The target was the toxin component of a HicA-family toxin-antitoxin system.

Target sequence: MSNKDKLIKELKNNPKNIRFEILKKLLEDFGYECFNKGGSHYQFRKQGCDLITIPFKRPIKAIYVKMVLKAIEESKE

Starting antibody Fv, numbered sequentially along each chain: VH: EVQLLESGGGLVQPGGSLRLSCAASGFTFRKYGMSWVRQAPGKGLEWVSAISVSGGSTYYADSVKGRFTISRDNSKNTLYLQMNSLRAEDTAVYYCVKFKPSSRGERSYSFESWGRGTTVTVSS VL: QSVLTQPPSVSEAPGQRVTIACSGSSSNIGRSAVSWYQQLPGKAPTLLIYYNNKRPSGVSDRFSGSKSGTSASLAISGLQSEDEADYYCAALDSSSMSSVFGGGTKVTVL

Every structure and outcome here is a model's prediction, untested by experiment.

The first mutant had lysine in place of heavy Ser57, asparagine in place of heavy Gly105 and asparagine in place of light Ser98. Ser57, in CDR-H2, had touched target Asp50 and hydrogen-bonded to the Leu51 backbone; the other two had only grazed the target. Under these swaps, predicted interaction was disfavoured relative to the start. No reliable pose emerged, and no single swap could be blamed.

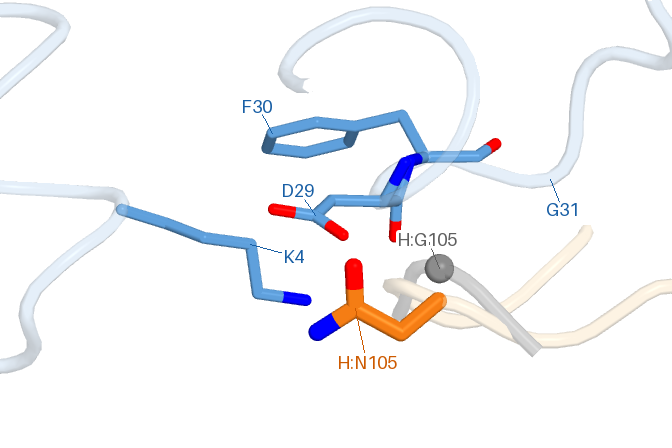
Asparagine (new, orange) in place of heavy Gly105 (old, gray), overlaid on the earlier pose near target Lys4 and Asp29 to Gly31 (blue). Each close-up shows one of several predicted models, with close polar atoms joined by dashes; the description keeps to bonds found in a majority of the models.

Next came leucine in place of heavy Gly56, glutamine in place of heavy Ser103 and methionine in place of light Leu92. The old residues had, respectively, brushed target Asp50, rested on Lys76 and rested on Gln47. Applied to the starting design, still the current lead, the set was roughly binding-neutral in the model. Leu56 leaned on Asp50 and Gln103 bonded to the target's Ser75 backbone, but Met92 hardly reached Gln47, so gains and losses perhaps cancelled.

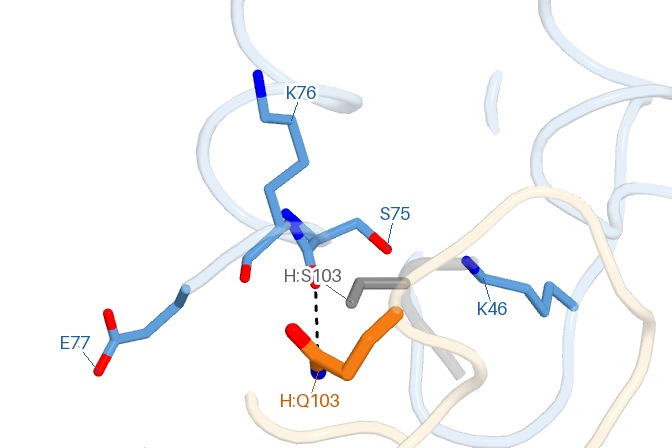
Glutamine in place of heavy Ser103, with target Lys46, Ser75, Lys76 and Glu77.

Then proline went in place of heavy Tyr59, a CDR-H2 residue lying against target Gln47. Of the two designs, the better predicted binder was the mutant, which became the current lead. Proline made no lasting contact itself. New hydrogen bonds linked heavy Gly56, Glu106 and Arg107 to target Asp50, Gln47 and Glu28, while heavy Ser57 and light Met97 and Ser99 lost theirs. The benefit was probably indirect, from a resettling of the loops.

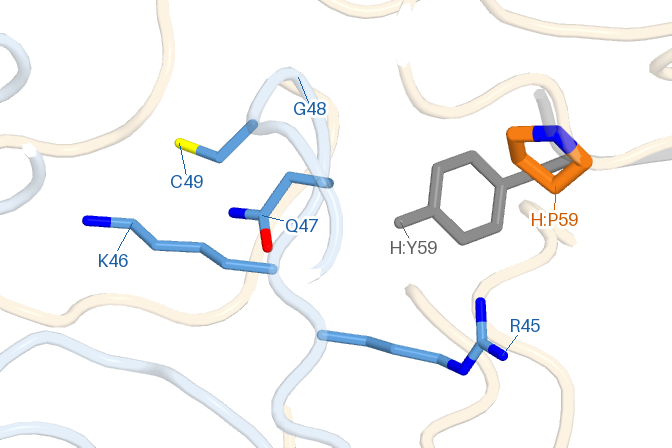
Proline in place of heavy Tyr59, with target Arg45 to Cys49.

Another mutant put tyrosine in place of heavy Ser52, which nestled against the target's Gly48–Asp50 loop and hydrogen-bonded to Asp50. The swap rendered the antibody far less potent at binding, as modelled. No dependable pose remained; the ring was probably too bulky for so close a fit.

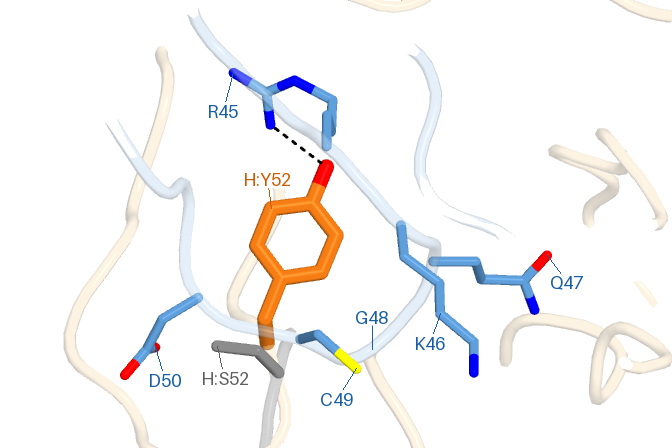
Tyrosine in place of heavy Ser52, with target Arg45 to Asp50.

In CDR-H3, lysine was tried in place of heavy Gly105, which skimmed target Asp29, Phe30 and Gly31 at a helix end. Under this swap, computed interaction was disfavoured. The complex could not be placed with confidence, perhaps because the loop needed glycine's smallness or flexibility.

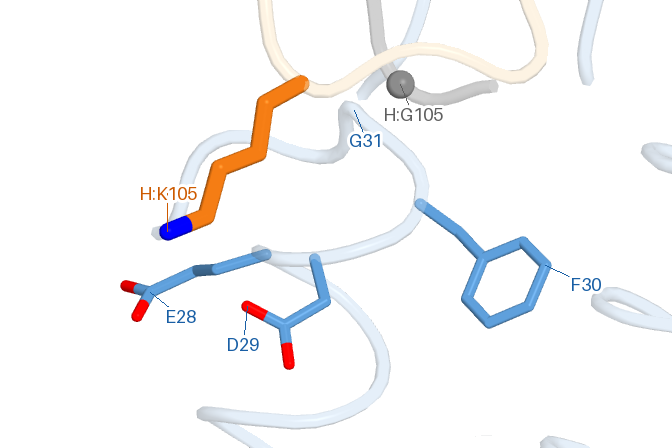
Lysine in place of heavy Gly105, with target Glu28 to Gly31.

The same lysine was then combined with isoleucine in place of heavy Val53 and phenylalanine in place of heavy Tyr109. Val53 had shared a backbone hydrogen bond with target Gly48, and Tyr109 had pressed on Gln47. Applied to the current lead, the trio strongly disfavoured predicted binding. Without a trustworthy pose, the contacts offered no explanation.

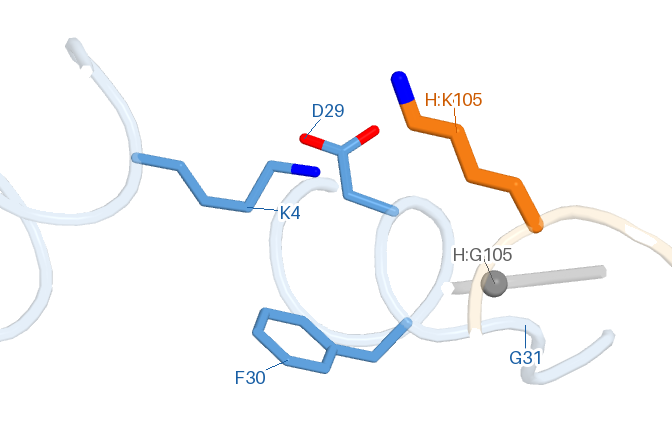
Lysine in place of heavy Gly105, with target Lys4 and Asp29 to Gly31.

Phenylalanine in place of heavy Tyr109 was also tried alone, removing just the hydroxyl from that CDR-H3 ring beside target Gln47. Of the two, the current lead was by far the better predicted binder. The mutant had no convincing pose, so the hydroxyl seemed to matter in this background.

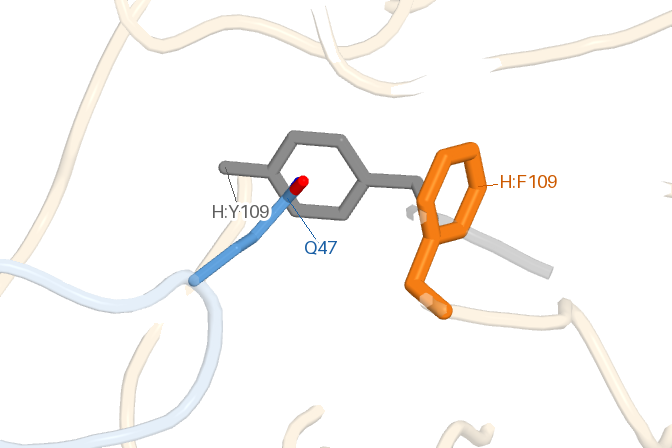
Phenylalanine in place of heavy Tyr109, with target Gln47.

The next mutant had phenylalanine in place of heavy Pro59, which lacked steady contacts, lysine in place of heavy Gly105 by the target helix, and phenylalanine in place of heavy Tyr109 by Gln47. These rendered the antibody less potent at binding in the model. Both new rings met Gln47, though heavy Phe99 lost its contact there. Lys105 bonded to the target's Asp29 backbone but approached Lys25, and repulsion between like charges may have contributed.

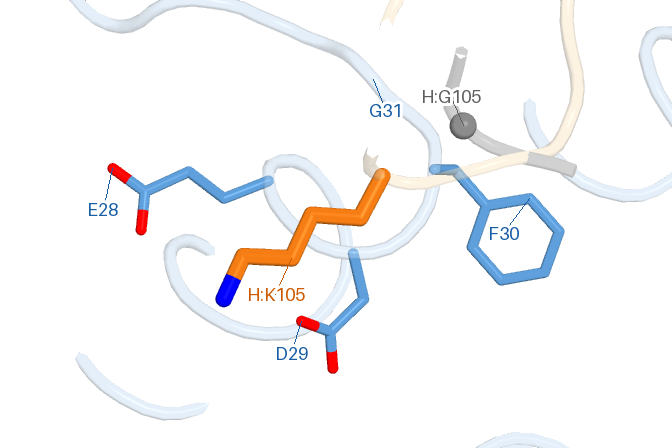
Lysine in place of heavy Gly105, with target Glu28 to Gly31.

Phenylalanine in place of heavy Pro59 was then joined by two CDR-L3 swaps, arginine in place of light Ser95 and glycine in place of light Ser99. Ser95 had grazed target Phe35; the other two had held no steady contact. Under these swaps, predicted interaction was favoured, and all three entered the current lead. Phe59 lay against target Arg45, and heavy Ser57 regained its bond to the Leu51 backbone. Arg95 still only grazed Phe35, and Gly99 made no lasting contact. An aromatic ring suits arginine's flat, charged group, but the credit could not be divided.

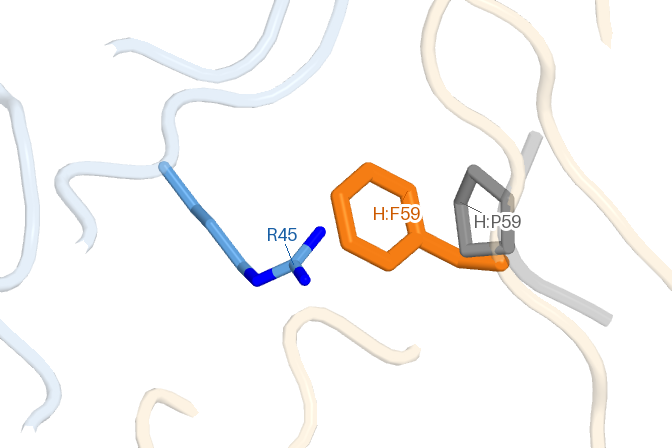
Phenylalanine in place of heavy Pro59, with target Arg45.

On this background, phenylalanine again went in place of heavy Tyr109, which still rested on target Gln47. Applied to the current lead, it strongly favoured computed binding and was carried forward. Phe109 kept that contact, heavy Phe59 now reached Gln47 too, and the heavy Thr58 backbone bonded to target Arg45. Heavy Glu106 and Ser108 lost backbone bonds to Gln47. The swap that had cost so much earlier apparently depended on its neighbours, plausibly on having Phe59 to help enclose Gln47.

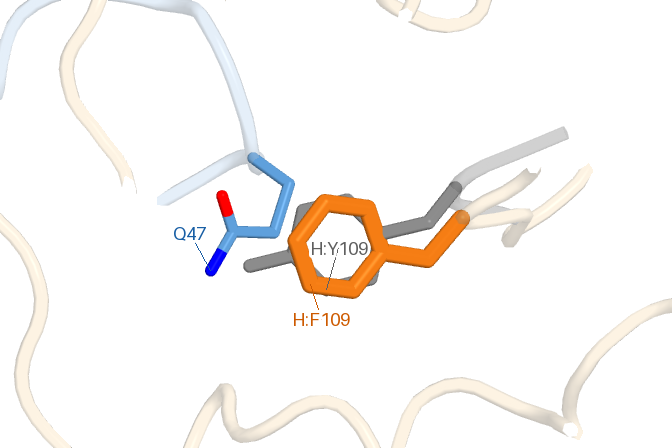
Phenylalanine in place of heavy Tyr109, with target Gln47.

Methionine followed in place of heavy Phe99, whose CDR-H3 ring covered target Gln47 and Gly48. Of the two, the current lead was much the better modelled binder. Methionine held only Gln47, and heavy Pro101 came away from Gly48 and Cys49, although heavy Arg104 gained a salt bridge to target Asp5. A flexible chain probably supported this loop less well than a flat ring.

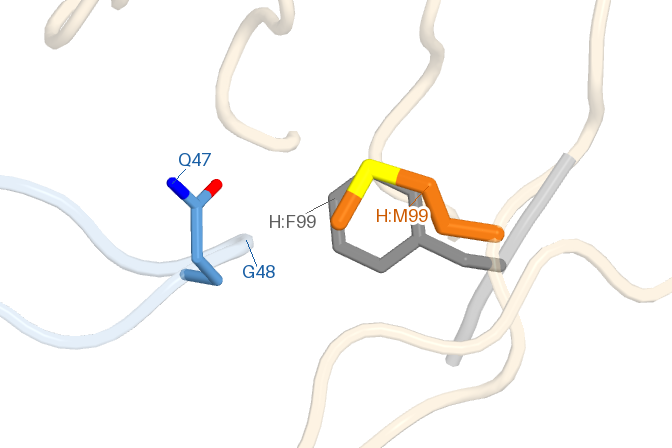
Methionine in place of heavy Phe99, with target Gln47 and Gly48.

Then came glutamine in place of heavy Phe59, which spanned target Arg45 and Gln47. This rendered the antibody far less potent in predicted binding. Glutamine scarcely reached either, and heavy Ser57 and Thr58 lost their bonds to target Leu51 and Arg45. In this background, the ring seemed to steady the neighbouring stretch of CDR-H2.

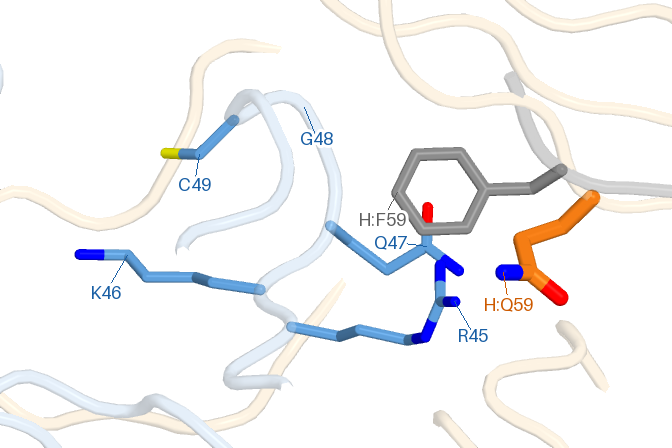
Glutamine in place of heavy Phe59, with target Arg45 to Cys49.

A further mutant carried tyrosine in place of heavy Phe59, asparagine in place of heavy Phe99 and arginine in place of light Met97. Both rings had flanked target Gln47, while Met97 had lain across Glu33, Phe35, Arg45 and Lys46 and bonded to Gln47 through its backbone. Under these swaps, modelled interaction was heavily disfavoured. No credible pose was found. Lost packing, or a positive charge beside target Arg45 and Lys46, could have been responsible.

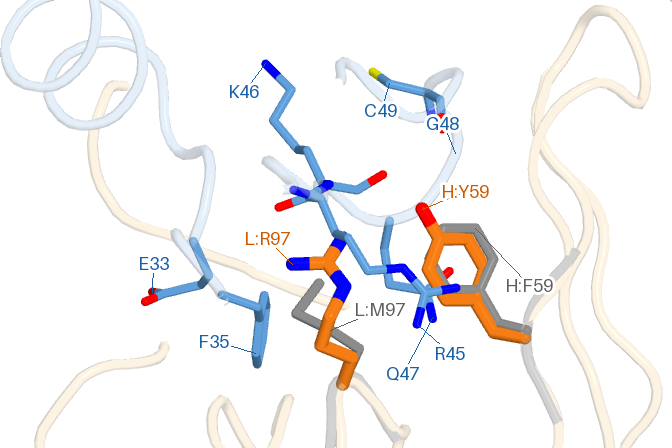
Arginine in place of light Met97 and tyrosine in place of heavy Phe59, overlaid on the earlier pose with target Glu33, Phe35 and Arg45 to Cys49.

In CDR-H2, histidine went in place of heavy Ala50, leucine in place of heavy Ser52 and methionine in place of heavy Ser57. Ala50 had brushed target Gln47, and both serines had hydrogen-bonded to Asp50, with Ser57 also holding the Leu51 backbone. Applied to the current lead, the set sharply disfavoured predicted binding. The pose became uncertain, probably from added bulk and the loss of both hydroxyls.

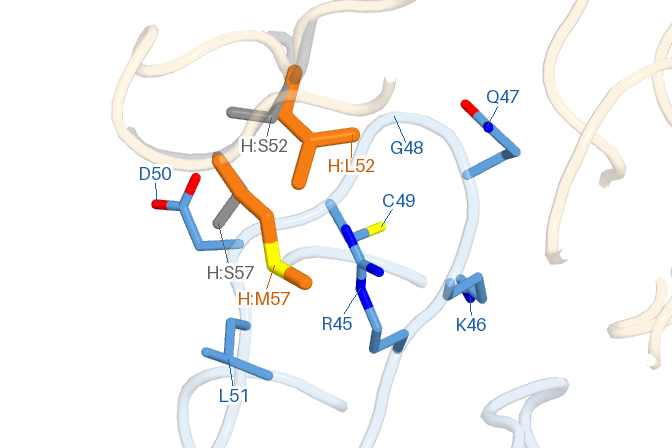
Leucine in place of heavy Ser52 and methionine in place of heavy Ser57, overlaid on the earlier pose with target Arg45 to Leu51.

Next were isoleucine in place of heavy Gly105, lysine in place of heavy Arg107 and serine in place of light Arg95. Arg107 had formed a salt bridge with target Glu33 and hydrogen bonds to the Glu28 and Tyr32 backbones; the other two had made only glancing contacts. Of the two designs, the current lead was expected to bind far better. The mutant had no reliable pose. Lysine keeps the charge but may not bridge so many partners, though its effect was not isolated.

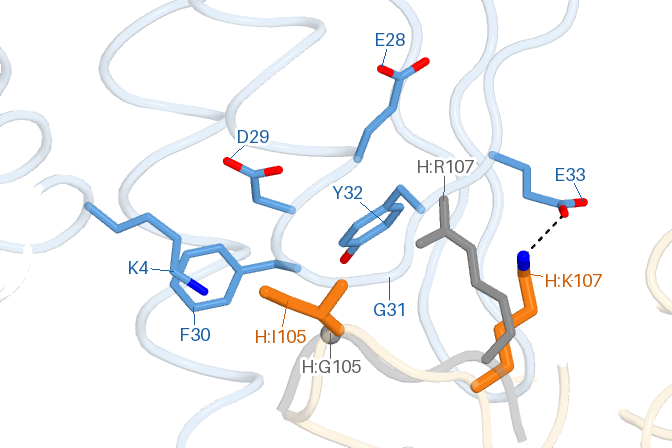
Lysine in place of heavy Arg107 and isoleucine in place of heavy Gly105, with target Lys4 and Glu28 to Glu33.

Leucine was tried in place of heavy Phe99, the ring over target Gln47 and Gly48. It rendered the antibody much less potent at binding, by prediction. Leucine just brushed Gln47, and CDR-H2 lost contacts with Arg45, Gly48 and Asp50. As with methionine, hydrophobicity without the ring's shape appeared insufficient.

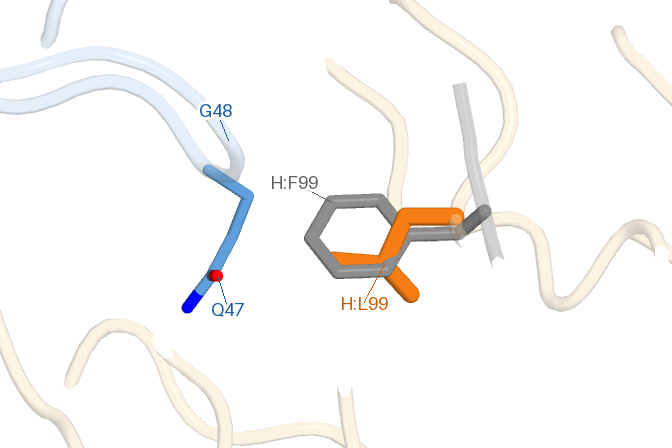
Leucine in place of heavy Phe99, with target Gln47 and Gly48.

Leucine also went in place of heavy Ser103, which lightly touched target Ser75 and Lys76. Under this swap, computed interaction was greatly disfavoured. Leucine met target Glu77, while heavy Ser52 and Pro101 left Gly48. Since glutamine had been tolerated here amid other swaps, a greasy side chain at this polar edge seemed a likelier problem than size alone.

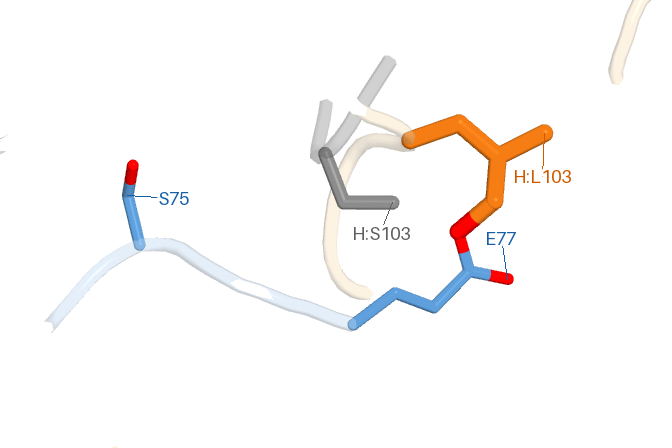
Leucine in place of heavy Ser103, with target Ser75 and Glu77.

The best design overall had phenylalanine in place of heavy Tyr59 and Tyr109, arginine in place of light Ser95 and glycine in place of light Ser99. It was predicted to bind far better than the start, with a confidently modelled interface.

Its sequence: VH: EVQLLESGGGLVQPGGSLRLSCAASGFTFRKYGMSWVRQAPGKGLEWVSAISVSGGSTFYADSVKGRFTISRDNSKNTLYLQMNSLRAEDTAVYYCVKFKPSSRGERSFSFESWGRGTTVTVSS VL: QSVLTQPPSVSEAPGQRVTIACSGSSSNIGRSAVSWYQQLPGKAPTLLIYYNNKRPSGVSDRFSGSKSGTSASLAISGLQSEDEADYYCAALDSRSMSGVFGGGTKVTVL

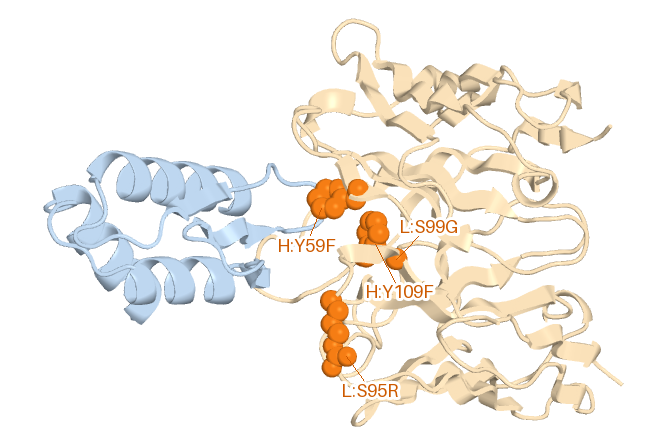
The whole final complex, target pale blue and antibody pale orange, with side chains that differ from the start as orange spheres.

What the predictions favoured was a close grip on the target's Lys46–Leu51 loop. Phenylalanines at heavy 59, 99 and 109 surrounded Gln47, with Phe109 helping only once Phe59 and the two light swaps were present. Small hydroxyl side chains at heavy 52, 54 and 57 bonded to Asp50 and Leu51. Beside the loop, heavy Arg107 and light Arg31 paired with target Glu33, and light Met97 covered the neighbouring strands, though none of these three was swapped alone. The predictions argued against bulk at heavy 52, replacing heavy Gly105, leucine at heavy 103, and trading the finished design's rings at heavy 59 or 99 for non-aromatic side chains.